A binder to the YobA family protein of Saccharibacillus sacchari faced a largely polar site of helices and loops, where acidic and basic side chains lay close together. Burying such groups costs them their water, so an antibody Fv had to offer suitable partners in return. All structures and effects described here were computed rather than measured by experiment.

Target: MLLLGCTTEFQTNNNNADDAPLDATLIEGYIISIKNNEILVVENLSKEEADTSRYTENQILEKADPNATWVSIDSPLNVKDYKVGDRIKVMIDGGIDTSFPAQALAKEIDILN

Starting Fv: VH: EVQLQQSGPELVQPGASVKISCKTSGYNFPGRFMHWVKQSHGKSLEWIGGIFAGNGETSYKQSFKDKATLTVDKSSSTAYMELNSLTSEDSAVYYCATRFGKYWGQGTLVTVSA VL: DILLTQSPAILSVSPGERVSFSCRASQSVYANLHWFQQRINGSPRLLIEYASKLASGIPSRFSGSGSGTDFTLTINSVESEDIADYYCQQKDDYPYTFGSGTKLEIK

This is the structural model for those sequences.
């Protein structure tokens, strides 16, 4: 699914990208919200700073600003495999919309708990 | 260039209301939080509340929940704060600020005359 | 509410001296502590974000350190333009709070 309204350019691999083809755009952090087929991931926060039992979603988003992304989950990935509080590493499929929160499509997701 | 331009000073009587504007330019207004801060004459800064400009969702310091109302107009990239039932204790400079306080308005002096 | 205690209330130093400002939080705010300068008749100006990150356009003589509850703002060599009030702010938890400030005077 392509993101609309974003300023992020679609990246394609070329000969200049031989040294970083699979991790050109990576997101690593905590899931703080799951809605529909999307997960909200915040980066550069400790587990305690991203703790949804202590802080509201808006408080966590402000802590993370600008490093928060709504990541869309499509087949073969299943949103049911993830829960709030999971620490994950997401390989982004295509570009990332630089709105806040940003918007992106997952290619792969590793749970790092 | 990011700019936050606040409306001019207000001299008002007790019991009145004022609505302060904070017109923004140079950044993605709907994608950011706007915060409002009170500074009593020559002294401390006090957070009033914040609003996410994208969806209008607000948070308030408890002491301001019945005093202040935060709104936004996305089409004009302008944030507003309305203060009601003014008393002399509301006399202060009021600031809008965004992006962790990286950008501040110039302040709006509100004077509630006896 | 998270109380931020700034000390001292007034610092009086000579030009070129190193000066440090203290901010102590009543509970951990992790690194979510920010420093502002306010000159007379001016708006607050962000100096340091996230305890130690120098804000864009701020001279390198300013630095910040600390985490948890104890934080320090340092001016390596004070200049006359540094005459101002200095505030810390925490943005860890609502309500966001500021310290009462430290006034810097130049002898």
């Amino acid at each position: 699914m392509l993101l609309l309204g974003c300023t992020t350019e679609f990246q394609t691999n070329n000969n200049n990208a031989d040294d970083a083809p699979l991790d050109a755009t990576l997101i690593e952090g905590y899931i703080i919200s799951i809605k529909n087929n999307e997960i909200l991931v915040v980066e550069n926060l400790s587990k305690e700073e991203a703790d949804t039992s202590r802080y509201t979603e808006n408080q966590i988003l402000e802590k993370a600003d600008p490093n928060a992304t709504w990541v869309s989950i499509d087949s073969p990935l299943n949103v049911k495999d993830y829960k709030v509080g999971d620490r994950i590493k997401v390989m982004i499929d295509g570009g990332i919309d630089t709105s806040f929160p940003a918007q992106a499509l997952a290619k792969e997701i590793d749970i790092l708990n | 260039e990011v700019q936050l331009q606040q409306s001019g000073p207000e001299l008002v009587q007790p019991g009145a209301s004022v609505k302060i504007s904070c017109k923004t330019s140079g950044y993605n207004f709907p994608g950011r939080f706007m915060h409002w801060v009170k500074q009593s004459h020559g002294k401390s800064l006090e957070w009033i509340g914040g609003i996410f400009a994208g969806n209008g969702e607000t948070s308030y310091k408890q002491s301001f929940k019945d005093k202040a109302t935060l709104t936004v107009d996305k089409s004009s990239s302008t944030a507003y704060m309305e203060l009601n039932s003014l008393t002399s204790e509301d006399s202060a400079v009021y600031y809008c600020a965004t992006r962790f306080g990286k950008y501040w308005g110039q302040g709006t002096l509100v004077t509630v005359s006896a | 509410d998270i109380l931020l205690t700034q000390s001292p209330a007034i610092l009086s130093v000579s030009p070129g001296e190193r000066v440090s400002f203290s901010c102590r939080a009543s509970q951990s705010v992790y690194a979510n502590l920010h420093w502002f300068q306010q000159r007379i008749n001016g708006s607050p100006r962000l100096l340091i974000e996230y305890a130690s990150k120098l804000a864009s356009g701020i001279p390198s003589r300013f630095s910040g350190s600390g985490s948890g509850t104890d934080f320090t703002l340092t001016i390596n060599s004070v200049e006359s333009e540094d005459i101002a009030d200095y505030y810390c702010q925490q943005k860890d938890d609502y309500p966001y709070t500021f310290g009462s400030g430290t006034k810097l005077e130049i002898k």

Numbering is sequential along each chain. Antibody residues carry the prefix VH or VL; the others belong to the target. Each variant was built on and compared with the incumbent, the best design up to that point.

## Variant 1

In the presence of VL D93N, predicted binding was greatly diminished. In CDR-L3, VL Asp93 had rested against Tyr55 and hydrogen-bonded to Gln59, whereas the variant had no reliable pose. Asparagine preserves size but not charge, suggesting that the carboxylate mattered, perhaps as a stronger hydrogen-bond acceptor.

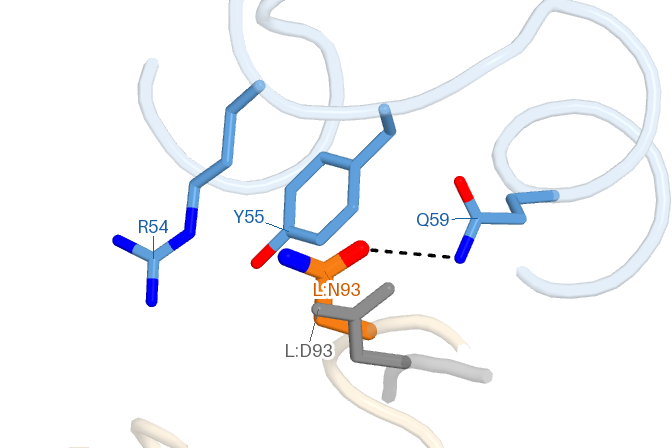
VL D93N beside Arg54, Tyr55 and Gln59, with the old side chain gray, the new one orange and target residues blue. These views use one predicted model apiece and draw its polar contacts as dashes; the discussion ignores those that don't recur across predictions.

## Variant 2

The VL Y30H, Y50A, Y94W variant was dropped, with far weaker predicted binding. VL Tyr30 (CDR-L1) had covered Glu48 and Glu49 and hydrogen-bonded to Arg54, VL Tyr50 (CDR-L2) had bonded to the Lys63 backbone, and VL Tyr94 (CDR-L3) had leaned on Gln59. No convincing complex emerged, and any of these tyrosines might have been missed.

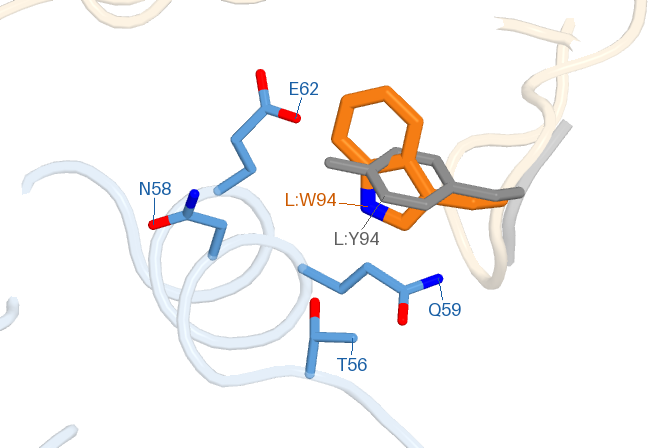
VL Y94W overlaid on the earlier pose near Asn58, Gln59 and Glu62.

## Variant 3

Our model estimated that VL Y30R, D92S and D93T diminished binding. VL Asp92 (CDR-L3) had formed salt bridges with Arg54 and Lys63, packed and hydrogen-bonded with Tyr55, and bonded to Lys63 through its backbone. The new pose was uncertain, but removing two acids and adding an arginine plausibly suited this basic patch poorly.

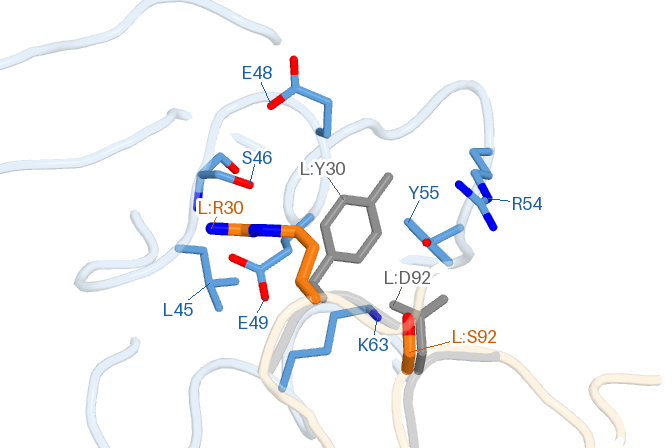
VL Y30R and D92S overlaid on the earlier pose near Glu49, Arg54 and Lys63.

## Variant 4

With VH E57K and VL Y30F and Y94G, computed binding fell sharply. VH Glu57 (CDR-H2) had hydrogen-bonded to Asn58. The mutations reversed its charge, removed the VL Tyr30 hydroxyl and deleted the ring beside Gln59. Without a dependable pose, their costs could not be separated.

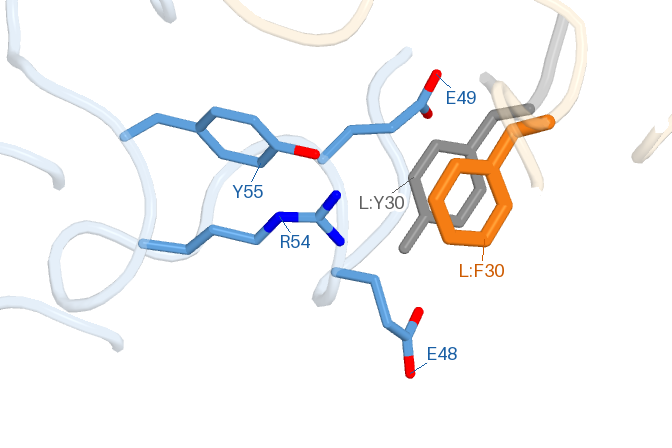
VL Y30F overlaid on the earlier pose near Glu48, Glu49 and Arg54.

## Variant 5

The variant combining VH F33Y and E57H with VL D92L was predicted to bind far worse and could not be placed reliably. VH Phe33 (CDR-H1) had lain against Asn58 and Glu62, and VH Glu57 had bonded to Asn58. Leucine at VL 92 cannot form salt bridges with Arg54 and Lys63, a likely but unisolated cause.

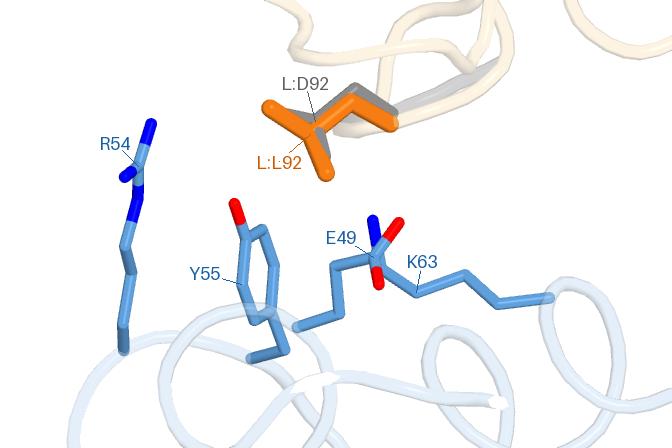
VL D92L overlaid on the earlier pose near Arg54, Tyr55 and Lys63.

## Variant 6

Our model estimated that VH F52E and A53P with VL N32T boosted binding, and this became the incumbent. In CDR-H2, VH 52 exchanged a glancing contact with target Phe100 for one with Asn58, while VH 53 stayed clear of the target. In CDR-L1, VL Thr32 brushed Glu49 as well as Lys63, which the asparagine had grazed.

Elsewhere, VH Arg99 gained a salt bridge with Asp19 and VL Tyr50 settled against Lys63, although VL Tyr96 lost its packing on Glu62. The benefit may therefore have been indirect, and no single mutation could be credited.

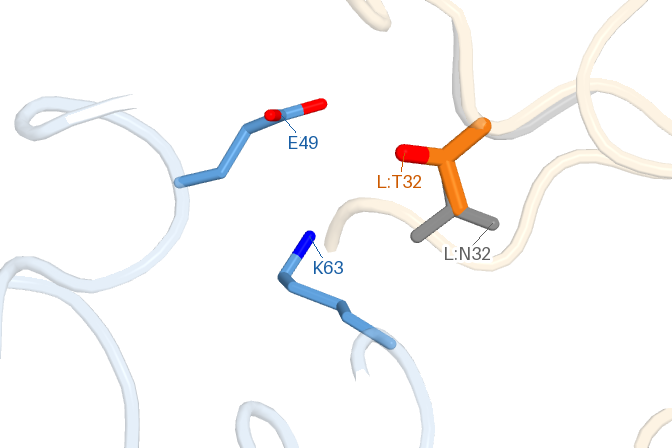
VL N32T near Glu49 and Lys63, with the old binder overlaid on the new pose.

## Variant 7

In the presence of VH R32T and VL D92E and Y96R, binding appeared much weaker in the model. VH Arg32 (CDR-H1) had paired with Asp65 and lain against target Phe100, and VL Tyr96 (CDR-L3) had hydrogen-bonded to Glu62. No trustworthy pose remained. Threonine cannot replace the salt bridge, and glutamate at VL 92 kept the charge but may have reached too far.

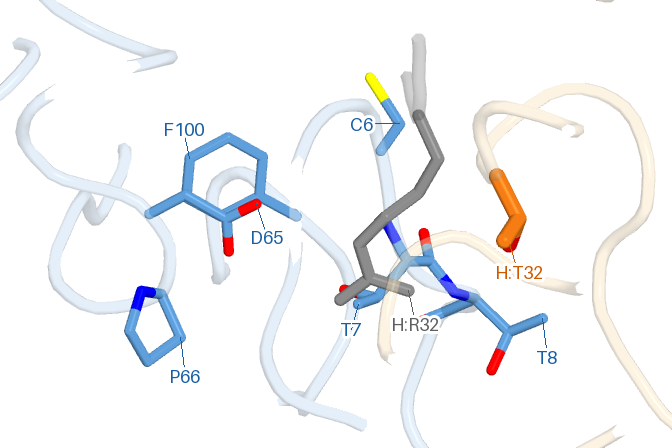
VH R32T near Asp65, Pro66 and target Phe100.

## Variant 8

The VH Y27N, N28S, H35N variant was discarded, its predicted binding far poorer and its pose unresolved. Among these CDR-H1 residues, VH Tyr27 had made no lasting contact, VH Asn28 had skimmed Ser99, and VH His35 had hydrogen-bonded to Glu62. The shorter asparagine may have missed Glu62, or losing the tyrosine may have unsettled the loop.

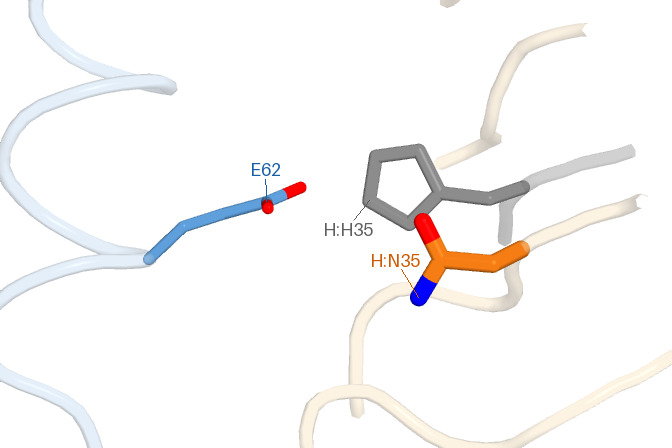
VH H35N beside Glu62.

## Variant 9

Our model estimated that VH R32K and F100V with VL K91R greatly diminished binding. VH Phe100 (CDR-H3) had packed against Glu62, Lys63 and Asp65, while VL Lys91 (CDR-L3) had lightly touched Glu62 and Lys63. Every charge was conserved, yet no clear pose survived. Shape presumably mattered, including perhaps the flat guanidinium of VH Arg32.

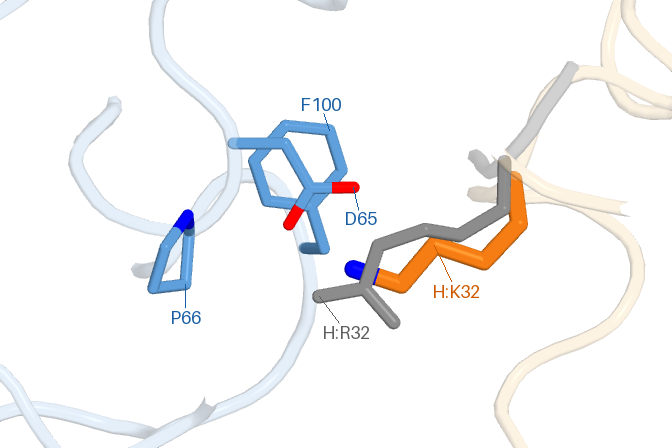
VH R32K overlaid on the earlier pose near Asp65, Pro66 and target Phe100.

## Variant 10

With VL K53Y, predicted binding dropped steeply. This CDR-L2 lysine had only grazed Asp18, and the variant lacked a credible pose. Attraction to the acid may have helped, but so faint a contact did not explain the loss.

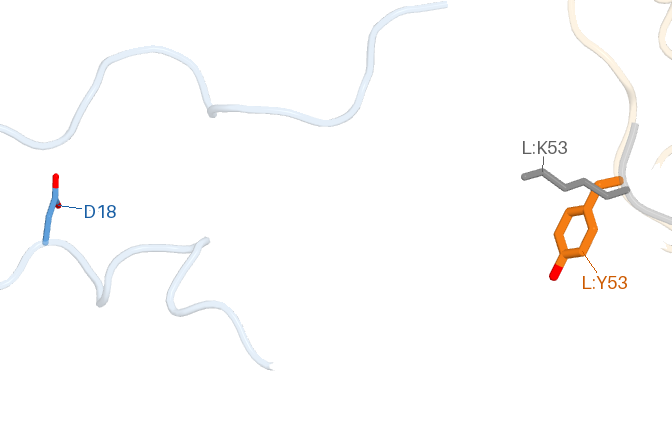
VL K53Y beside Asp18.

## Variant 11

The VL K91A variant was a keeper, predicted to bind better, and became the incumbent. Lysine had brushed Glu62 and Lys63; alanine brushed only Lys63, and VH Phe100 lost its packing on both. The contacts alone did not explain the gain. Possibly a long cation without a firm partner had been costly to bury near Lys63.

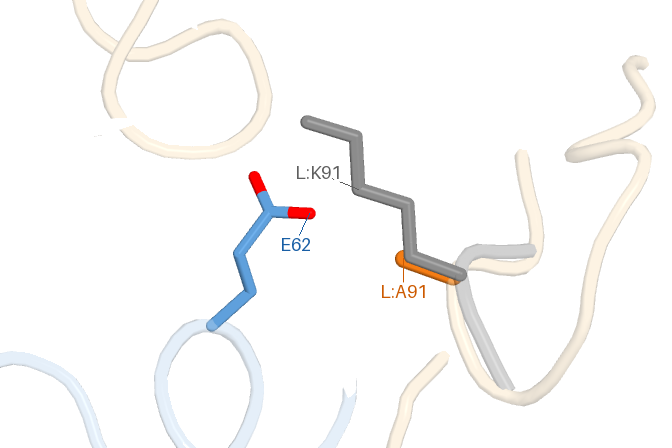
VL K91A beside Glu62.

## Variant 12

Our model estimated that VH P30T, F33L and K102Q boosted binding, making this the new incumbent. VH 30 (CDR-H1) had no persistent contact before or after. VH Leu33 packed on Asn58 and Glu62 as phenylalanine had, and VH Gln102 (CDR-H3) gave up the lysine's salt bridge with Asp19.

VH His35 now also pressed against Glu62, the VH Phe100 backbone hydrogen-bonded to Glu62, and VH Arg99 bonded to the Asp65 backbone. The hydrogen bonds from VL Tyr30 to Arg54 and from VL Tyr50 to the Lys63 backbone disappeared. Together, the mutations may have allowed closer seating around Glu62.

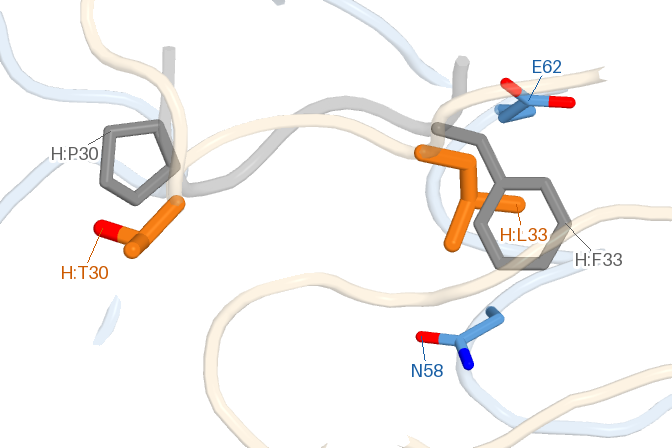
VH F33L and P30T, shown with Asn58 and Glu62.

## Variant 13

In the presence of VL Y96L, modelled binding was severely diminished, leaving no secure pose. Tyrosine had hydrogen-bonded to Glu62, which a leucine side chain cannot do. An enclosed carboxylate probably needed that donor, though the ring's bulk may also have counted.

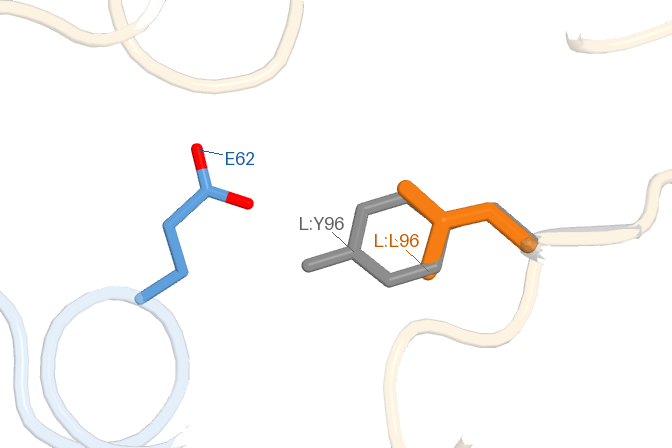
VL Y96L overlaid on the earlier pose beside Glu62.

## Variant 14

The variant carrying VH R99T and VL Y94D and Y96F was dropped for far weaker predicted binding. VH Arg99 (CDR-H3) had held Asp65 through packing, a salt bridge and a backbone hydrogen bond. The ring beside Gln59 and the hydroxyl serving Glu62 were removed too. The pose became indeterminate, and each loss could have contributed.

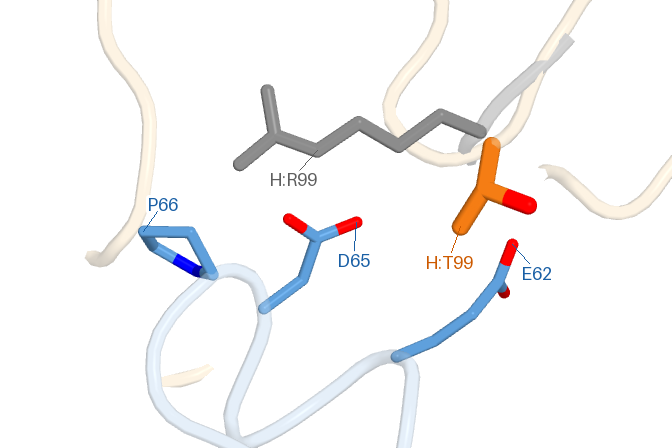
VH R99T overlaid on the earlier pose near Glu62, Asp65 and Pro66.

## Variant 15

Our model estimated that VL T32W, A91M and D92Y sharply diminished binding. Two small residues that had skimmed Lys63 grew larger, and the aspartate bridging Arg54 and Lys63 lost its charge. No convincing placement was found; crowding and lost ion pairs were both plausible causes.

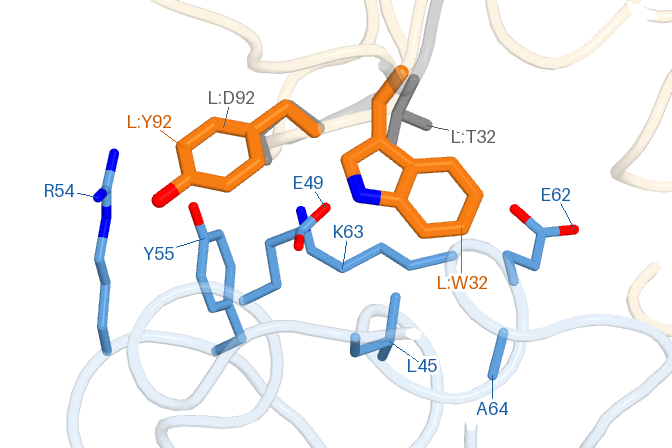
VL D92Y and T32W overlaid on the earlier pose near Glu49, Arg54, Tyr55 and Lys63.

## Variant 16

With VL Y94E, computed binding was much reduced and the pose doubtful. Tyrosine had offered Gln59 a flat surface that glutamate could not. Tryptophan, glycine and aspartate had also fared badly here, albeit in combinations, suggesting a preference for a ring of tyrosine's dimensions.

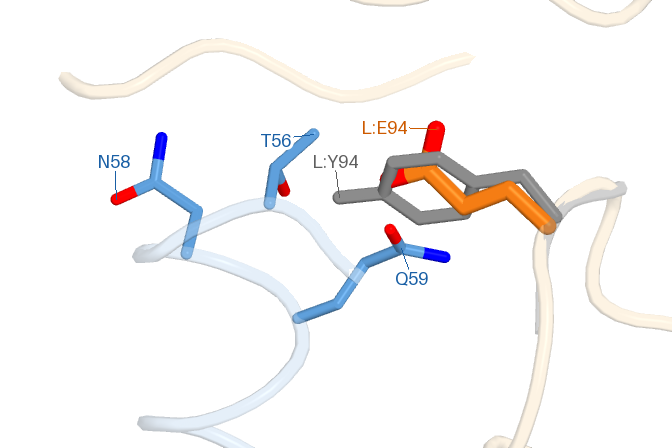
VL Y94E overlaid on the earlier pose near Thr56, Asn58 and Gln59.

## Variant 17

The VH F100R variant was predicted to bind worse and was set aside. Phenylalanine had bonded to Glu62 through its own backbone; arginine packed on Glu62 and bonded to the backbones of Glu62 and Asp65. VL Tyr30 regained its bond to Arg54 but left Glu49, VL Tyr50 traded a bond to the Glu62 backbone for one to that of Lys63, and VH Arg99 lost its bond to the Asp65 backbone. The new arginine may have competed with its neighbor while burying a charge without a salt bridge.

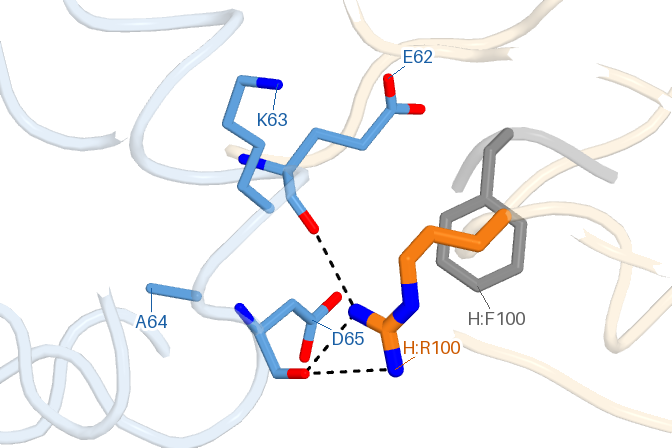
VH F100R among Glu62, Lys63, Ala64 and Asp65.

## The best design and its interface

Variant 12 was best overall, with a confidently modelled interface and far better predicted binding than the starting Fv. It carried VH P30T, F33L, F52E, A53P and K102Q, and VL N32T and K91A.

Final Fv: VH: EVQLQQSGPELVQPGASVKISCKTSGYNFTGRLMHWVKQSHGKSLEWIGGIEPGNGETSYKQSFKDKATLTVDKSSSTAYMELNSLTSEDSAVYYCATRFGQYWGQGTLVTVSA VL: DILLTQSPAILSVSPGERVSFSCRASQSVYATLHWFQQRINGSPRLLIEYASKLASGIPSRFSGSGSGTDFTLTINSVESEDIADYYCQQADDYPYTFGSGTKLEIK

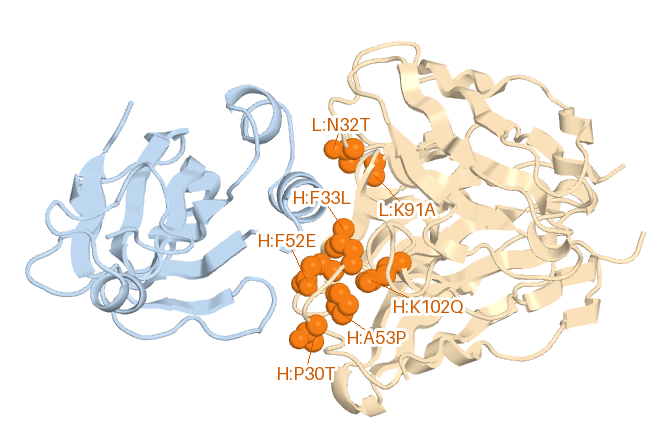
The final complex, with the target pale blue, the binder pale orange and side chains that differ from the start as orange spheres.

The predictions favored matching each polar patch locally: aspartate at VL 92 for Arg54 and Lys63, arginines at VH 32 and 99 for Asp65, and donors at VH His35 and VL Tyr96 for Glu62. VL Asp93 served Tyr55 and Gln59, and VH Glu57 served Asn58. Tyrosines at VL 30, 50 and 94 covered Glu48 and Glu49, Lys63, and Gln59 respectively, while leucine sufficed at VH 33.

Single mutations gave the firmest evidence. They favored a small, neutral residue at VL 91 and argued against neutralizing VL Asp93, replacing VL Lys53 with tyrosine, stripping the phenolic ring from VL 94 or 96, or placing arginine at VH 100.